The target was a bacterial protein containing a DUF4476 domain. Its binding site combined the face of a beta sheet, the neighbouring loops and a hydrophobic helix near the N-terminus.

Target sequence: MRKMIPTLVAMFALMTSQAGELYVKINTTPGSYYATFENQAVYNNSGVFRFFELTGGHSNLLVRHQVSQQILANVYISVPYNRRVIGEINAYGQFVLIESQPLNYISWYAQQNPFVVQNHPGICPPMTHPIGMMSYQQLSEADYQAFLKHVEDEVFDSGKLATAQNFVKKTRMSAEQIKGIADEFTFDESRLKWAKFAYDYCYNPANYYKLDDSFTFWSNRNALKAYVANK

The starting design was a helical minibinder of 75 residues: MSLEENFELAEKFLALGENATPEEMKEAYYAAKRVVKHFQSSPEAPTPDEYRRLKNAFAVLKAFKKTPELRAVLQ

Structure prediction before any mutation:
Amino acid sequence: MRKMIPTLVAMFALMTSQAGELYVKINTTPGSYYATFENQAVYNNSGVFRFFELTGGHSNLLVRHQVSQQILANVYISVPYNRRVIGEINAYGQFVLIESQPLNYISWYAQQNPFVVQNHPGICPPMTHPIGMMSYQQLSEADYQAFLKHVEDEVFDSGKLATAQNFVKKTRMSAEQIKGIADEFTFDESRLKWAKFAYDYCYNPANYYKLDDSFTFWSNRNALKAYVANK
Amino acid sequence: MSLEENFELAEKFLALGENATPEEMKEAYYAAKRVVKHFQSSPEAPTPDEYRRLKNAFAVLKAFKKTPELRAVLQ
């Protein structure tokens, strides 16, 4: 069998990954349209167009009728990193924003509880380790997102796991950040290995129950619960 | 080929990694493209479980984008 190991290992070489998503629905006359955004093209009759793995920033959304090539919309819009932008094209060819959703758990959590993220400076300082210095080891949102992208860019769960384990040894993470990394794995076996390893580096372990939603199968969820109960 | 079959082919490659045969690599690539195309146009958004599996399809495509030897399998 041809050895591909060195090439796959060398995939740590940086490659631009698309982080944003754009969901668009046509709110006008039914028909066969196509839409382009960031060099992606989507053709269908449903009038629903989704763009995944976007590079962030601004681009033109161009919507055309497949037969006549009539331009329904040509709008310059922004789809930020780690956001899902949801909108419609109205009868006047305008993009109408419906919703902007965070794609990662930390951004979602910060939006729901902005002071909780800012007010977790260290591992449970009042109860277990009152070494307020943990707040100085926390990653900025940008640095955490850069690391999360690095984990996402790993092809296989074994690479994701090794990368994440080596990183967390040098930092401290919230349960929410650990969950965000767990969600990048393909298989529950890898998620469980990661969750067990990372527990010792979690600064807010009372929130570890939030990882329950990362597992596909109950047996792995229960295995994590048992592990945590015996720490 | 059904959506579930395409999910499985993409995920099989991810599980096998370096142990995948060239045929398994090629099947995974095209299955991943079919998964992405499905959700780009579907009237319904992916469910949370489908979205997780969609990300697996993107992982396959990223592997091929990064790796000339994998692209060579496609000719």

Nothing was tested in the laboratory, and all structures and binding effects were computed. Each candidate was made from the current lead, initially the starting design, and compared with it. Mutated residues always belong to the binder.

The first candidate carried Y51R in helix 3, where Tyr51 had rested against target Glu21 and hydrogen-bonded to it. The mutation appeared, in the prediction, to impair binding and was dropped. In a shifted pose, the arginine formed a salt bridge with Glu21 and contacted target Val117, but also approached target Arg84. Repulsion between the arginines may have outweighed the new ion pair.

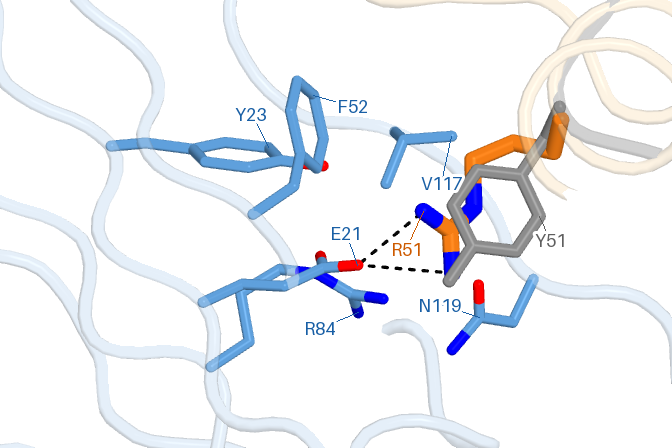
Y51R near target Glu21, Arg84 and Val117, with the old binder overlaid on the new pose; in close-ups the old side chain is gray, the new one orange and target residues blue. Each close-up shows one of several predicted models, with close polar atoms joined by dashes; the discussion ignores those that don't recur across predictions.

E11I replaced a helix 1 glutamate that only grazed target Phe187. This binder was predicted to be a hit comparable to the current lead, which stayed. The pose was different and the isoleucine found no stable partner, so its hydrophobic surface apparently went unused.

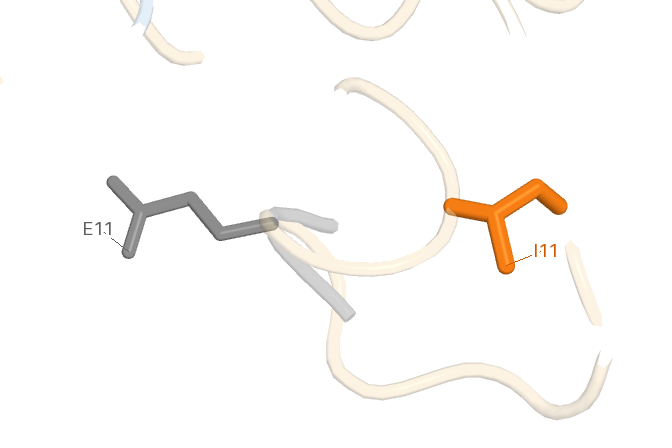
E11I, with the old binder overlaid on the new pose and no target residue near enough to draw.

K62S shortened a helix 3 lysine that lay against target Met15 and formed a salt bridge with target Glu53. When it was introduced, modelled binding was essentially unchanged, and it was not kept. The serine merely brushed Met15, the pose shifted, and binder Glu18 left target Ile5. The salt bridge therefore seemed dispensable, as exposed ion pairs often are.

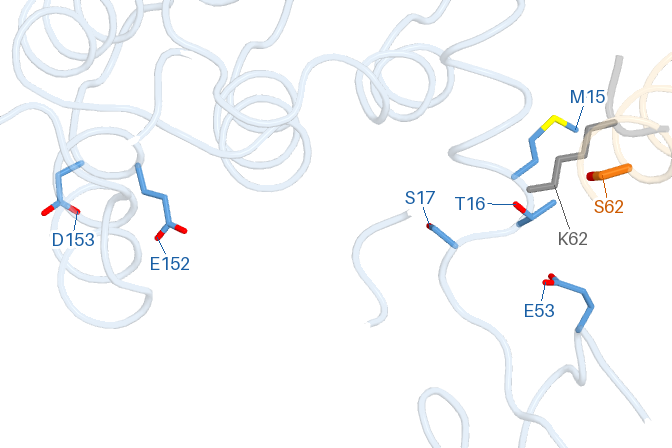
K62S beside target Met15 and Glu53.

Y51F+A59L altered the tyrosine bonded to target Glu21 and a helix 3 alanine with no lasting contact. This binder was expected to bind less avidly than the current lead and was set aside. Phe51 still leaned on Glu21 but had no hydroxyl to bond with it, while Leu59 just reached target Phe12. The missing hydrogen bond was a plausible cause, although neither mutation was tried alone.

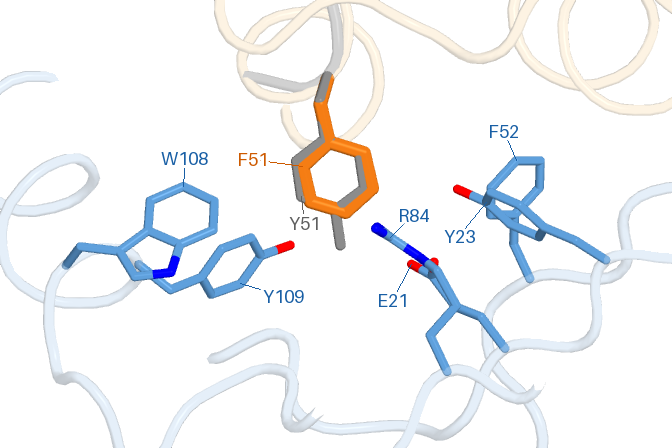
Y51F near target Glu21 and Arg84, with the old binder overlaid on the new pose.

F13W enlarged a helix 1 ring that lightly touched target Phe156. It appeared to have no real effect on predicted binding, and the lead stood. The tryptophan only skimmed target Val9, probably burying too little surface to matter.

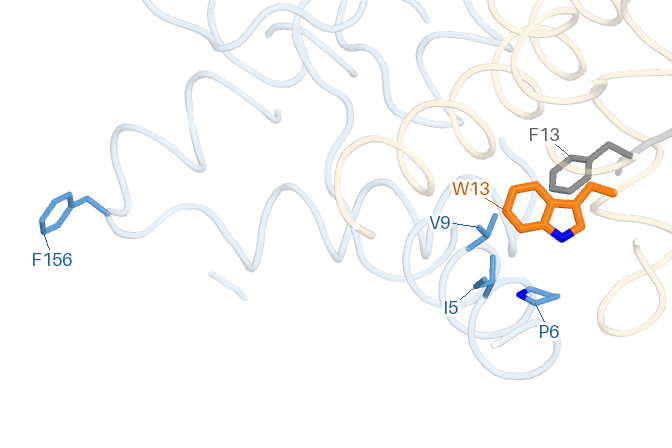
F13W with target Val9 and Phe156.

P43L+F58L changed a proline in the loop after helix 2, whose backbone bonded to target Arg50, and a helix 3 ring lying against target Phe52 and Glu53. The binder was predicted to be a far stronger hit and became the current lead. Both leucines preserved those contacts, and Leu43 also settled against target Ser46. As the pose shifted, binder Ser42 gained a side-chain hydrogen bond to Arg50, and binder Tyr51 gained one to target Arg84. A freer loop or a smaller side chain at 58 may have allowed better seating, but their contributions could not be separated.

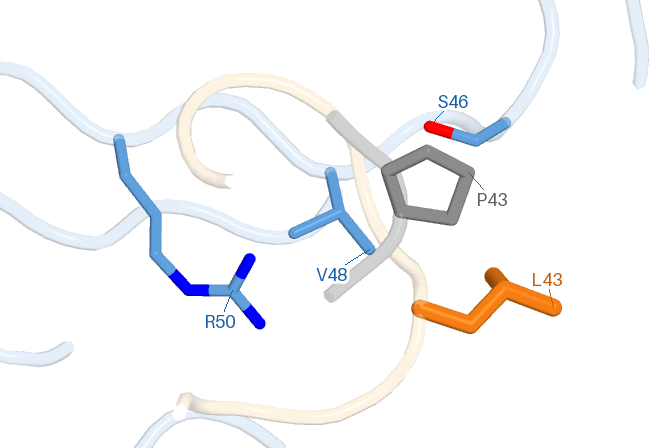
P43L beside target Ser46, Val48 and Arg50.

N19K changed an asparagine in the loop after helix 1 that had no consistent target contact. With it, computed binding improved, and the mutation joined the lead. The pose shifted, but the lysine found no steady partner either, so the contacts did not explain the gain.

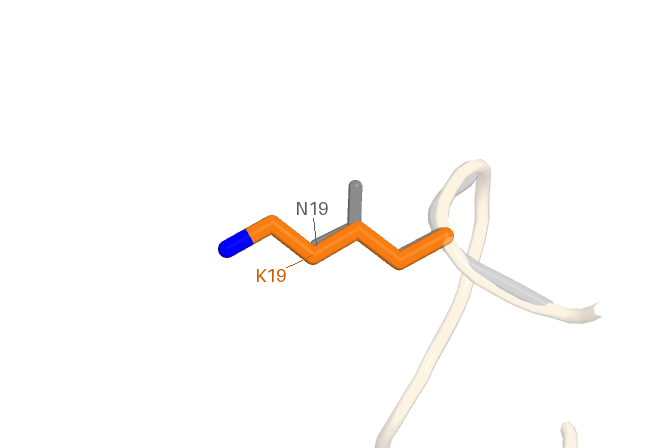
N19K, with the old binder overlaid on the new pose and no target residue within drawing range.

G17M added a side chain in the same loop, where the glycine had grazed target Leu8. This binder was expected to bind about as avidly as the current lead and was not retained. The pose moved and the methionine made no lasting contact, suggesting that it had nothing to fill.

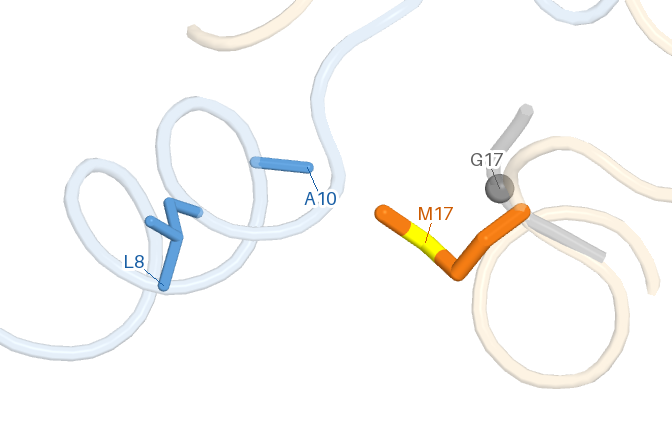
G17M near target Leu8 and Ala10.

A15K+S41P+K66R touched all of the first three helices. Binder Ala15 had no steady partner in the current lead, Ser41 hydrogen-bonded to target Asn44 and through its backbone to target Ser46, and Lys66 lay against target Leu14. The combination appeared to impair predicted binding severely and was rejected. Lys15 reached target Phe187 and Arg66 formed a salt bridge with target Asp153, but Pro41 lost the hydrogen bond to Asn44. In the shifted pose, binder residues 42, 43 and 44 each lost a hydrogen bond to target Arg50. Proline may have distorted the loop, and the new peripheral contacts evidently did not compensate.

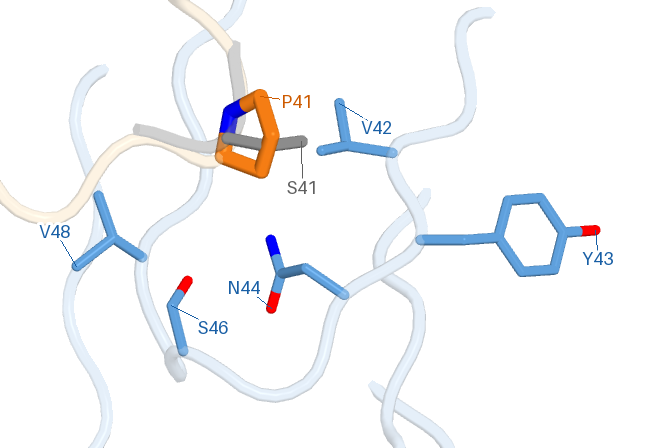
S41P beside target Asn44 and Ser46, with the old binder overlaid on the new pose.

In K37Q+A45G+V60L, Lys37 in helix 2 and Val60 in helix 3 had no stable contacts, while loop residue Ala45 brushed target Tyr23, Arg50 and Pro114. The binder was a stronger predicted hit and became the current lead. Gly45 made a backbone-to-backbone hydrogen bond with target Gln111, Leu60 grazed target Phe12, and Gln37 remained unengaged. Glycine's flexibility may have let the main chains meet, though no candidate isolated it.

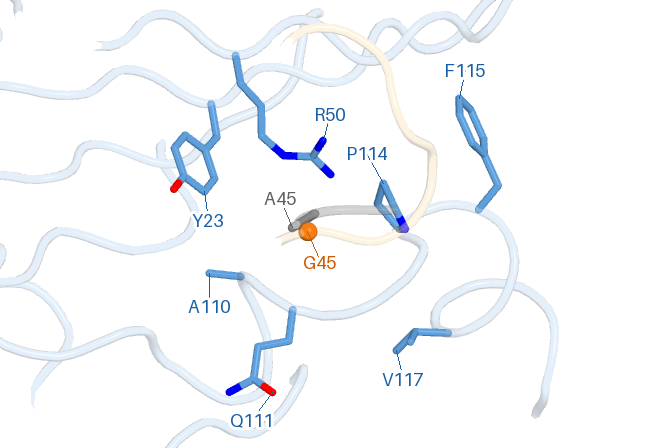
A45G among target Tyr23, Arg50, Gln111 and Pro114.

S42D+E44A+P46H reworked that loop. Binder Ser42 held target Arg50 through both backbone and side chain, Glu44 rested on target Asn113, and Pro46 lightly touched target Tyr23, Ile106 and Gln111. When these mutations were introduced, modelled binding was greatly weakened, so they were discarded. His46 lay against Tyr23 and hydrogen-bonded to it, but Ala44 lost Asn113 and Asp42 kept only the backbone bond to Arg50. Despite its complementary charge, aspartate made no salt bridge, suggesting that geometry mattered more than charge here.

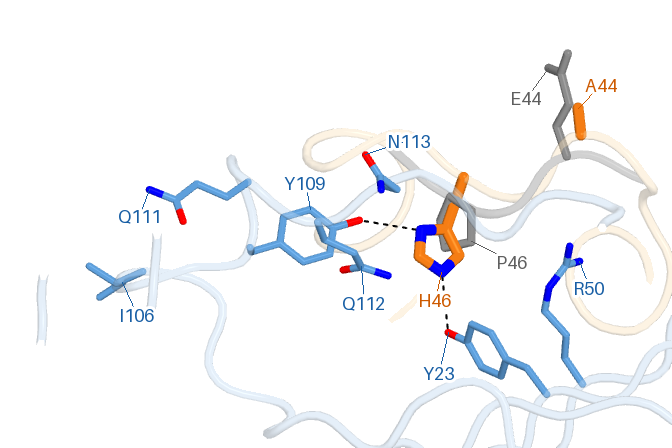
P46H and E44A with target Tyr23, Arg50 and Asn113.

E18W+L60F+E69T involved loop residue Glu18, which grazed target Ile5, Leu60, which grazed target Phe12, and Glu69 in helix 4, which had no regular partner. This binder was expected to bind less avidly than the current lead and was dropped. Trp18 nestled against Ile5, while Phe60 and Thr69 only brushed target Phe12 and Met4, respectively. These contacts offered no clear reason for the decline.

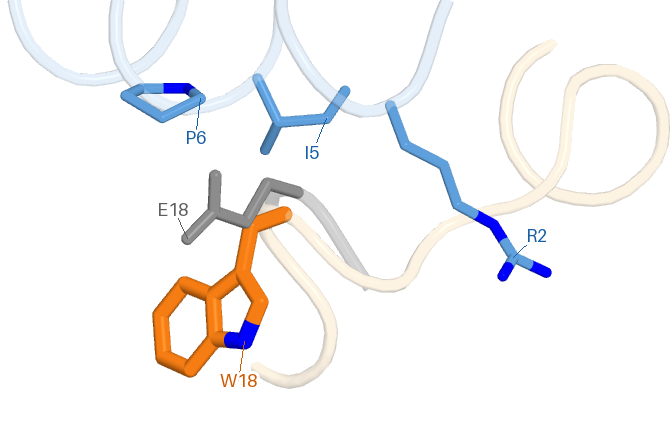
E18W beside target Arg2, Ile5 and Pro6.

L43P+G45P+P46M returned to the loop after helix 2. Binder Leu43 contacted target Ser46, Asn113 and Phe115 and bonded through its backbone to Arg50; Gly45 bonded to target Gln111, and Pro46 made only light contacts. The set appeared to impair computed binding and was not kept. Pro43 retained only Ser46, and Pro45 lay against target Gln112 and Asn113. Met46 took over the Gln111 bond and contacted target Tyr23 and Phe52. Elsewhere, binder Ala59 reached target Met15, but binder Ser42 lost its side-chain bond to Arg50 and binder Pro48 left target Ile106. The new prolines may have stiffened the loop into a shape less suited to Arg50.

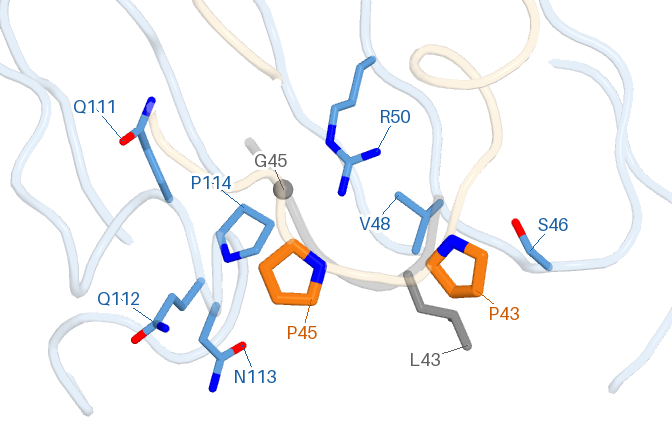
L43P and G45P near target Ser46, Arg50, Gln111 and Asn113.

S41I replaced the serine that bonded to target Asn44 and Ser46. The binder was predicted to be a comparable hit, leaving the lead unchanged. Ile41 lay against Asn44 and bonded to it through the backbone, while the Ser46 bond disappeared and binder Pro46 settled against target Ile106. The serine hydroxyl thus seemed replaceable, so its loss alone was unlikely to explain the earlier result with proline.

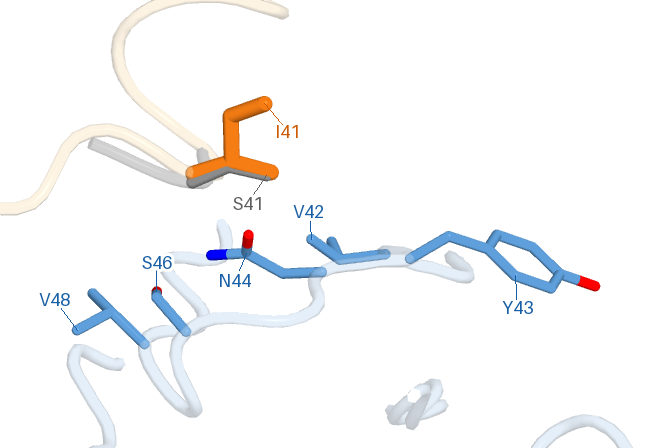
S41I beside target Val42, Asn44 and Ser46.

G45L+Y51R+L70Y changed the glycine bonded to target Gln111, the tyrosine that bridged target Glu21 and Arg84 while resting on Ile106, and a helix 4 leucine grazing target Met4. With these mutations, predicted binding was sharply weakened, and the candidate was rejected. It could not be placed reliably on the target, so no new contacts could be assigned. Y51R had already been unfavorable alone, and leucine may also have crowded the loop.

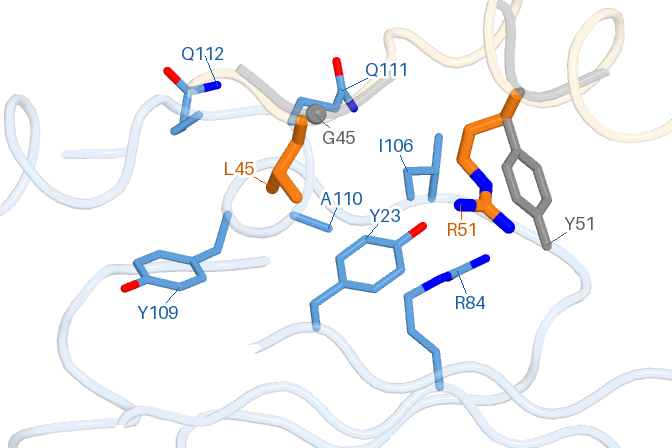
Y51R and G45L, overlaid on the earlier design's pose, near target Tyr23, Arg84, Ile106 and Gln111.

M25F+Y51E+L60Q altered Met25 in helix 2, which lay against target Met4, along with the bridging Tyr51 and the Leu60 that brushed target Phe12. This binder was expected to bind far less avidly than the current lead and was discarded. Phe25 and Gln60 had no steady contacts, although binder Ala63 reached target Leu8. Glu51 formed a salt bridge with target Arg84 but sat close to target Glu21, mirroring arginine's problem. Either charge at 51 probably met repulsion, though the lost hydrophobic contacts may also have counted.

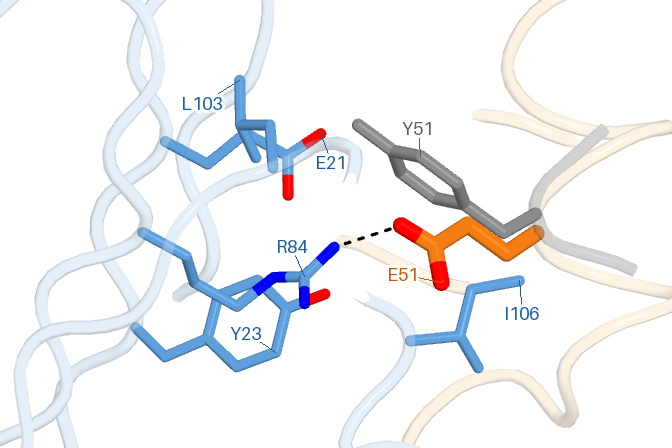
Y51E with target Glu21, Arg84 and Ile106.

The best design overall carried N19K+K37Q+P43L+A45G+F58L+V60L. It was predicted to bind far better than the starting design, with a confidently modelled interface.

Final sequence: MSLEENFELAEKFLALGEKATPEEMKEAYYAAKRVVQHFQSSLEGPTPDEYRRLKNALALLKAFKKTPELRAVLQ

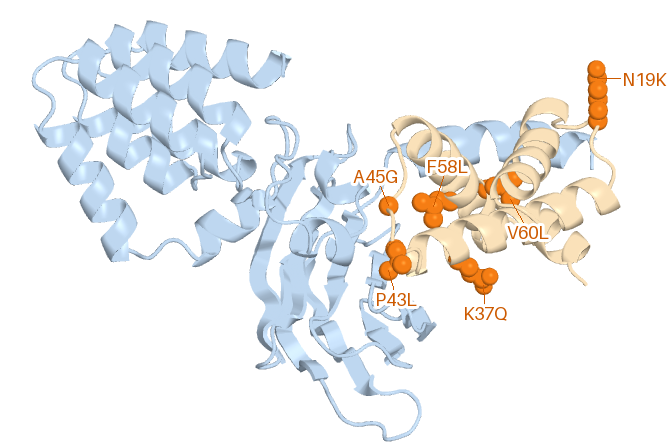
The final complex, with the target pale blue, the binder pale orange and side chains that differ from the start as orange spheres.

Taken together, the predictions favored a binder whose residues 39 to 43 held target Arg50, largely through backbone hydrogen bonds. The preferred loop had serine at 42, leucine at 43 against target Ser46, Asn113 and Phe115, and glycine at 45 beside target Gln111. Position 41 accepted serine or isoleucine. At 51 they favored tyrosine, whose neutral hydroxyl could bond to both target Glu21 and Arg84 while its ring lay on Ile106.

Hydrophobic side chains completed the modelled interface. Binder Phe39, Leu54 and Leu58 covered target Phe52, while binder Phe13, Leu14, Met25 and Ala59 met the target's N-terminal helix. The predictions argued against a charge at 51 and, less firmly because the mutations came in groups, against proline at 41, 43 or 45 and aspartate at 42. Added bulk at the periphery brought no predicted benefit on its own, and new contacts did not rescue candidates that loosened the hold on Arg50.